Q: What is the target?

A: It is a sigma-70 family RNA polymerase sigma factor from Chloroflexota. The binder's site lies on helices that mix hydrophobic and charged side chains.

Q: The target sequence is: MVNEIADRQLQRARAFDKSAITAIYDSFHPKIYRYIYRQVGEVEMSRDLTAEVFRRFLQAIKKGNGPENQLQAWLYRTAHNIVIDFYRRQQHRNHLELIDTIPGADSELEWVVDQHLLEQTLRKAIHALTPEQQQVITLKFLEGFSNGEVAEIMKKPVGAVKSLQHRALNALQRHLTPSREAATL

The starting 70-residue minibinder is: MMSAKELEEYLEKNYGDDLEAQLKALDEMYEETQKKLKEAGSDKEALFHFKATIIFIRVMVILEIKARQQ

This is the structural model for those sequences.
């Protein structure tokens, strides 16, 4: 139902129907901003990257090569690609590494303080995962997408999503569990 | 503050199909939003989101102008 409604709006947007385009923006902008912010952790950059998602959407439908269906998957995939490109550019600029960047973990720790120490530990563990592992954890457990929806977003078979999720959860568990060496001290 | 849908509807109601007048109105709204962001006690998160909305609608209007010129 939600995907059918979004895809009907998409067909109208591909004809450059302003009402459909603005409905898509209003519906998805908060979701895309939240998704980006959970990975970047800095407000101004998250606003800039979110604006770039929707600029690419407008230009793609104008050129006739935007999404034909599965609008939600297209937007989240575009957001992911923009975030990945952002981090790749930072890696090339070595002297910017001081702000590296498990986005959001340390700044939330400073203002959320002692009430959510376990929550902060979880965020640091998530940010230690590989980008794909972080993506599947973020989409599945923070954004609440089904395995099928995650598969569409990541362009992976459902089986590959389940495998990646399993590996991501195992890696997350290792980051949350005290080591045997710590236990023998 | 107006959503993207409300902003587009406002421009349609007040300026009709005069896309150049719509652009002028958007630029004026952008300037007013920037002034409000400098004021103490302003709702900065809402104002930043409205600024993003203005920019998005402005791009949409520009693309429509270009389509009509072809």

How do they meet?

A: Binder helix 1 lies against target K18, T22, Y25 and D26, while helix 3 covers a hydrophobic patch including target I21, F54 and L58. Every structure and binding outcome here is computed from a model, not measured. Each mutant is compared with the parent, the best design so far.

Q: What does T53A+M60Q do? In helix 3, T53 grazes target Y25, and M60 rests against target F16, K18 and I21.

A: Predicted binding is far weaker, and no reliable binding arrangement emerges. A polar amide may suit that greasy patch poorly, though T53A could also contribute.

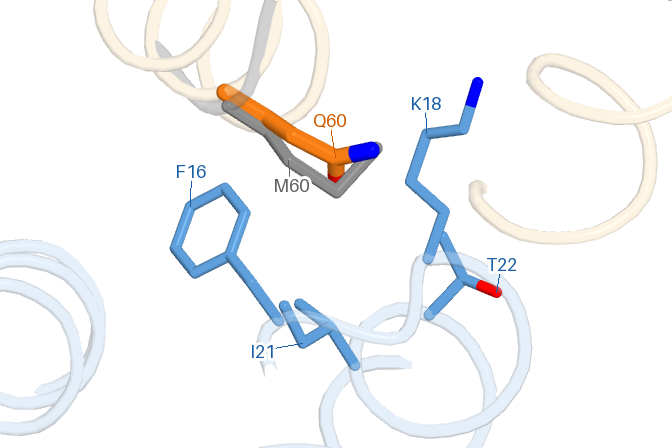
M60Q overlaid on the parent's pose near target F16, K18, I21 and T22, with the old side chain gray, the new one orange and target residues blue. The close-ups each come from a single predicted structure, whose polar contacts are dashed; the text goes by what most predictions agree on, which may be fewer bonds.

Q: And Y30L+F56V? Y30, in helix 2, has no lasting target contact, while F56, in helix 3, nestles among target I21, Y25, F54 and L58.

A: Predicted affinity falls sharply, and the binder cannot be placed with confidence. Valine probably leaves much of the ring's space empty, while Y30L might disturb the binder's own fold.

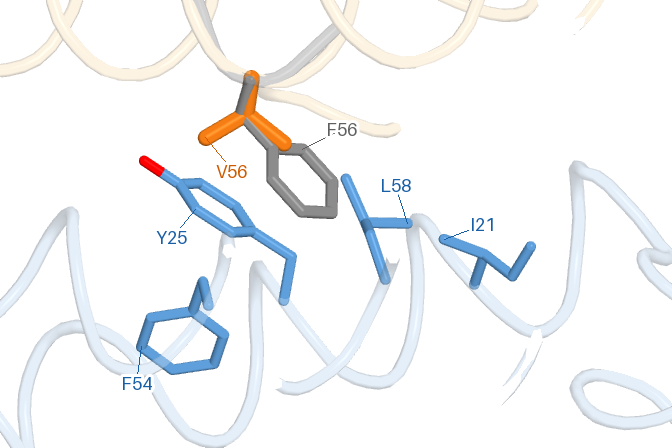
F56V on the parent's pose, among target I21, Y25, F54 and L58.

Q: How about A52I+I57G? These helix 3 residues brush target Y25 and T22, respectively.

A: This mutant is predicted to bind worse. It docks differently, with I52 against target L169, L172 and Q173 and G57 making no stable contact. Branched isoleucine may fit the original site badly, and glycine may loosen the helix.

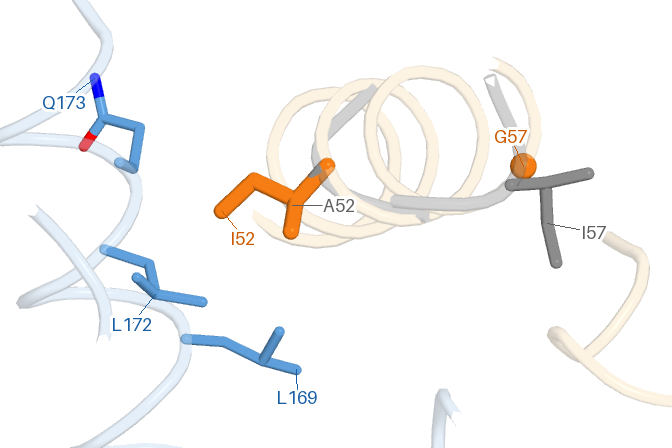
A52I+I57G near target L169, L172 and Q173, with the parent laid onto the new pose.

Q: What of A4P+A52F? A4, in helix 1, touches target T22 and Y25 and makes a backbone hydrogen bond to target D26. A52 just reaches target Y25.

A: The pair is predicted to be very damaging, leaving no dependable pose. Proline lacks a backbone NH and could upset that bond, and phenylalanine may be too bulky at 52.

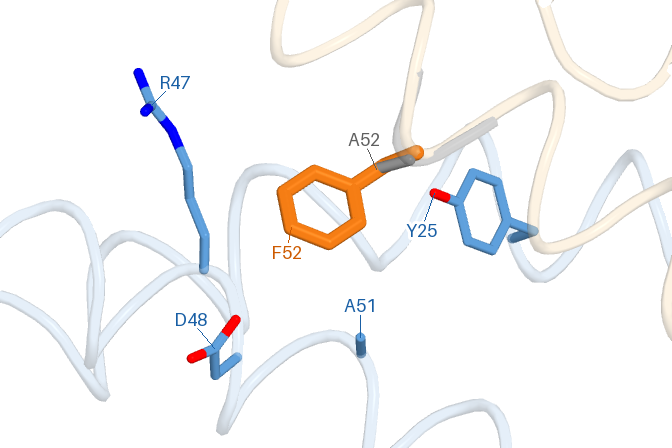
A52F on the parent's pose, beside target Y25, R47, D48 and A51.

Q: What happens with L37I+A52Q? L37, in helix 2, has no regular target partner, and A52 has only that light touch on target Y25.

A: Predicted affinity rises, and this mutant becomes the parent. Q52 makes a backbone hydrogen bond to target Y25, bonds to the backbone of target R47 and lies against that residue. I37 stays out of contact, so glutamine's slender, polar reach is the likelier cause, although neither change appears alone.

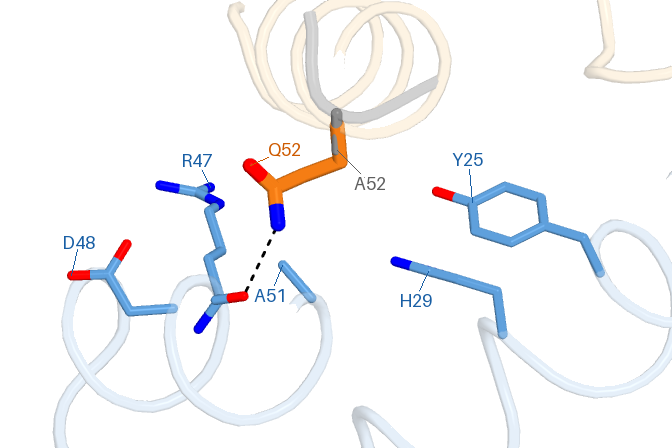
A52Q with target Y25, H29, R47, D48 and A51.

Q: And K5Y+F56H? K5, in helix 1, has a backbone hydrogen bond to target D26, and F56 occupies the hydrophobic patch.

A: Predicted binding is much weaker, with no trustworthy placement. Histidine is aromatic, but probably too small and polar for the patch. The share due to K5Y is unclear.

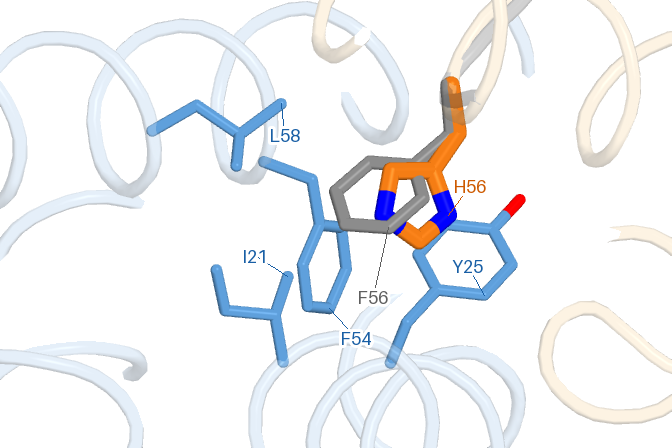
F56H on the parent's pose, facing target I21, Y25, F54 and L58.

Q: How does F48Y+Q52R fare? Both helix 3 residues lean on target R47, and Q52 hydrogen-bonds to target Y25 and R47.

A: It is expected to reduce affinity greatly, and no clear pose forms. Arginine may lose glutamine's bonds while bringing positive charge beside target R47. The added hydroxyl at 48 cannot be judged separately.

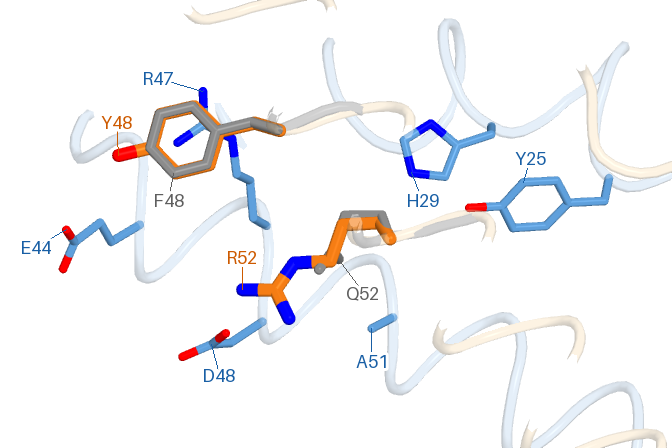
F48Y+Q52R on the parent's pose, near target Y25, H29, E44, R47 and D48.

Q: What about E12I+F56Y? In this parent E12, in helix 1, only skims target K18, while F56 meets target I21, Y25, F54 and L58.

A: The mutant is predicted to bind far worse, and its position is uncertain. Tyrosine adds just a hydroxyl, but burying one without a partner can be costly. E12I also removes a negative charge near target K18.

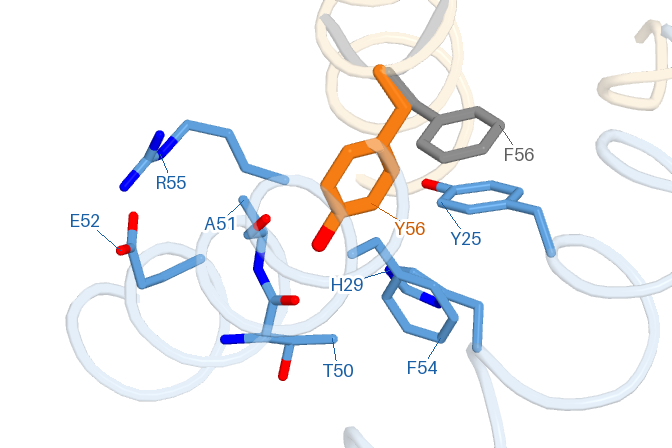
F56Y on the parent's pose, near target Y25, H29, T50, A51, F54 and R55.

Q: And E12W+Q52A, replacing the glutamate near target K18 and the glutamine bonded to target Y25 and R47?

A: Predicted affinity drops steeply, without a credible pose. Alanine cannot make side-chain hydrogen bonds, yet the starting design docks with A52, so the bulky tryptophan may share responsibility.

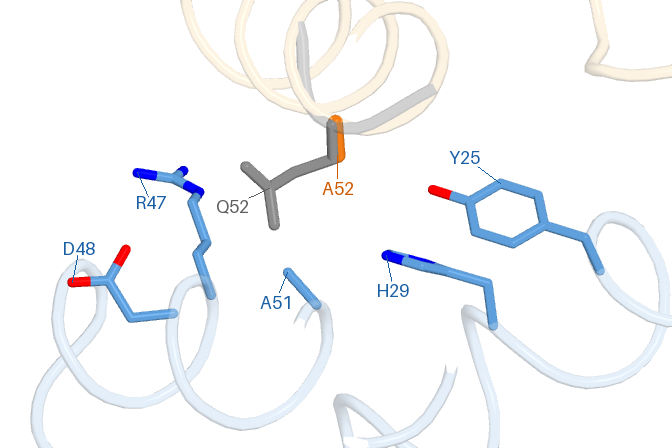
Q52A on the parent's pose, beside target Y25, H29, R47, D48 and A51.

Q: What does F56A+E64M do? F56 sits in the hydrophobic patch, and E64, further along helix 3, forms a salt bridge with target K18.

A: It is predicted to be severely damaging, and the complex is poorly defined. Removing both a large packing surface and a charge pair is a plausible cause.

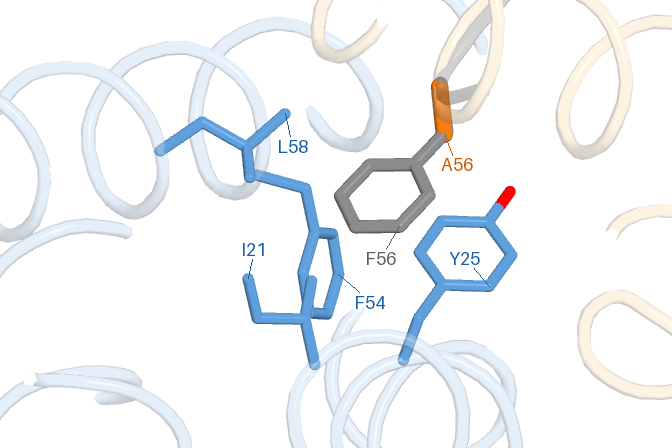
F56A on the parent's pose, with target I21, Y25, F54 and L58.

Q: How about S3N+E45W? S3, in a loop, grazes target D26, and E45, in helix 3, has a salt bridge to target R47.

A: Predicted binding is far weaker. N3 presses against target D26, W45 meets target E108 and L109, and binder E8 gains a salt bridge to target K18. Losing the charge pair with target R47 may outweigh all these additions.

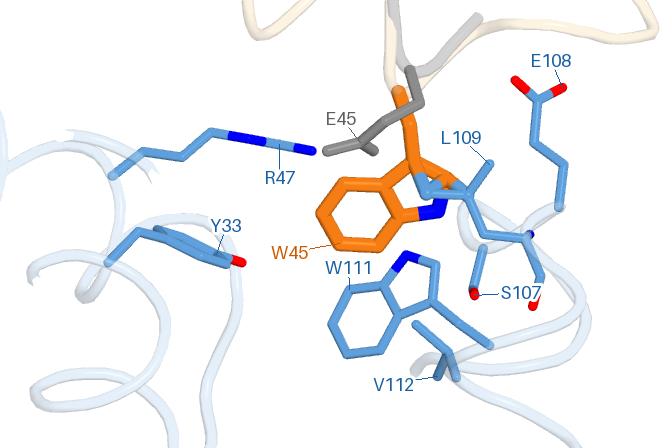
E45W with target Y33, R47, E108, L109 and W111.

Q: What of L47E+Q52A? Binder L47, in helix 3, has no consistent target contact, while Q52 bonds to target Y25 and R47.

A: Predicted affinity falls a long way, and no convincing pose remains. Losing glutamine's contacts probably hurts, and a charge in place of L47 might also unsettle the binder's fold.

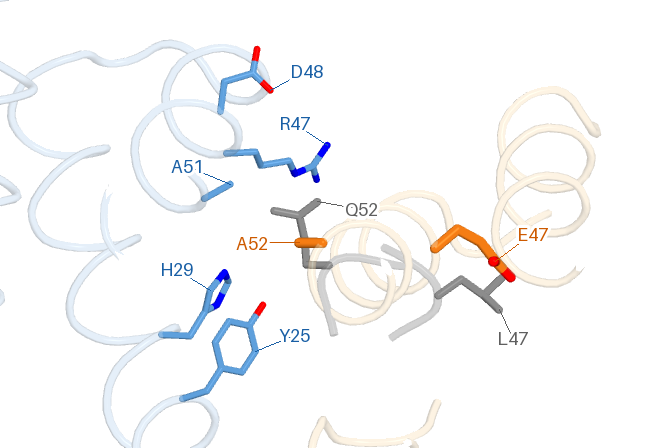
L47E+Q52A with target Y25, H29, R47, D48 and A51.

Q: How does A4F+F56V fare? A4 sits against target T22 and Y25, its backbone bonded to target D26, and F56 covers the hydrophobic patch.

A: It is expected to reduce affinity sharply, and the docking is unreliable. Phenylalanine may crowd position 4, while valine is probably too small at 56.

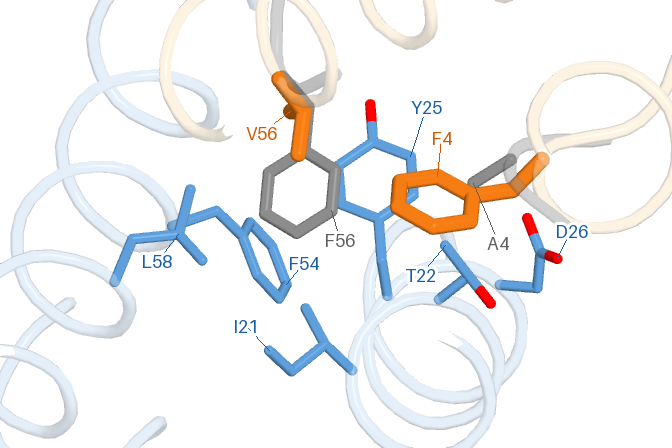
A4F+F56V on the parent's pose, near target I21, T22, Y25, D26, F54 and L58.

Q: And S3N+H49K? S3 lightly touches target D26, and H49, in helix 3, rests on target H29.

A: This mutant is predicted to bind much worse. N3 again meets target D26, but K49 finds no steady partner. Lost histidine packing could explain it, though S3N is shared with S3N+E45W and may itself be harmful.

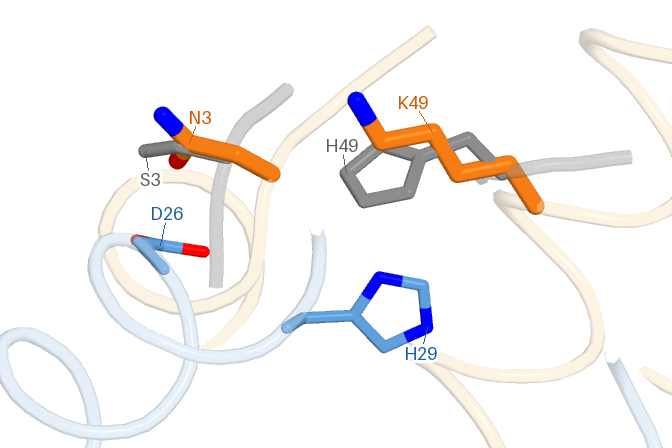
S3N+H49K with target D26 and H29.

Q: What about F48E+V59D? In helix 3, F48 leans on target R47 and V59 on target L58.

A: Predicted binding is stronger, and this mutant becomes the parent. E48 still lies against target R47, D59 forms a salt bridge with target R55, and binder M60 loses touch with target F16. Acidic side chains probably suit these two arginines, though the changes cannot be credited separately.

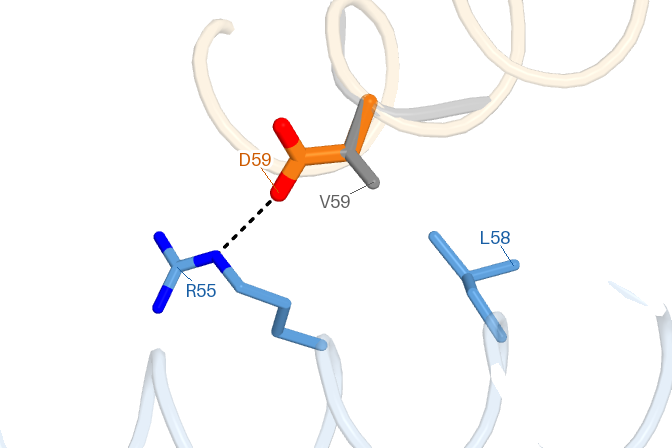
V59D with target R55 and L58.

Q: Which design is best overall?

A: The one carrying L37I+F48E+A52Q+V59D, which has a confidently modelled interface and is predicted to bind far better than the start. Its sequence is: MMSAKELEEYLEKNYGDDLEAQLKALDEMYEETQKKIKEAGSDKEALEHFKQTIIFIRDMVILEIKARQQ

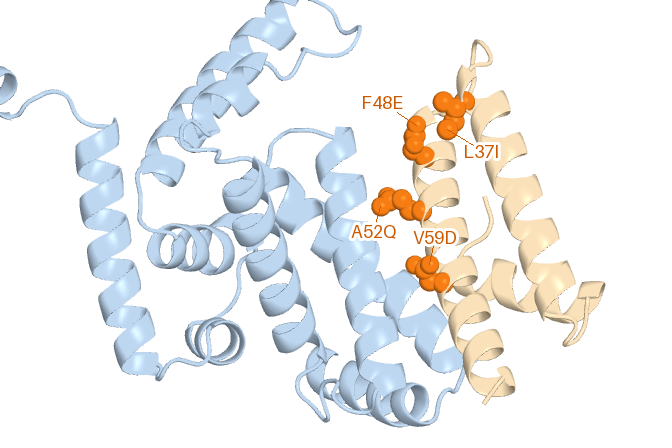
The whole final complex, with the target pale blue, the binder pale orange and side chains that differ from the start as orange spheres.

Q: What does this target want from a binder?

A: The predictions favor a hydrophobic center with polar edges. Binder F56 fits among target I21, Y25, F54 and L58, with M60 and L63 extending the nonpolar surface. Glutamine suits 52, where it hydrogen-bonds to target Y25, H29 and R47 in the final design. Acidic residues suit 48, 59 and 64, facing target R47, R55 and K18, respectively. Binder H49 rests on target H29, and the backbones of small A4 and its neighbor K5 hold target D26.

Because the changes come in pairs, individual blame is uncertain. Still, the predictions argue against smaller or more polar residues at 56, glutamine at 60, proline or bulk at 4, and alanine, isoleucine, phenylalanine or arginine at 52. They also favor leaving binder S3, E45 and H49 in place.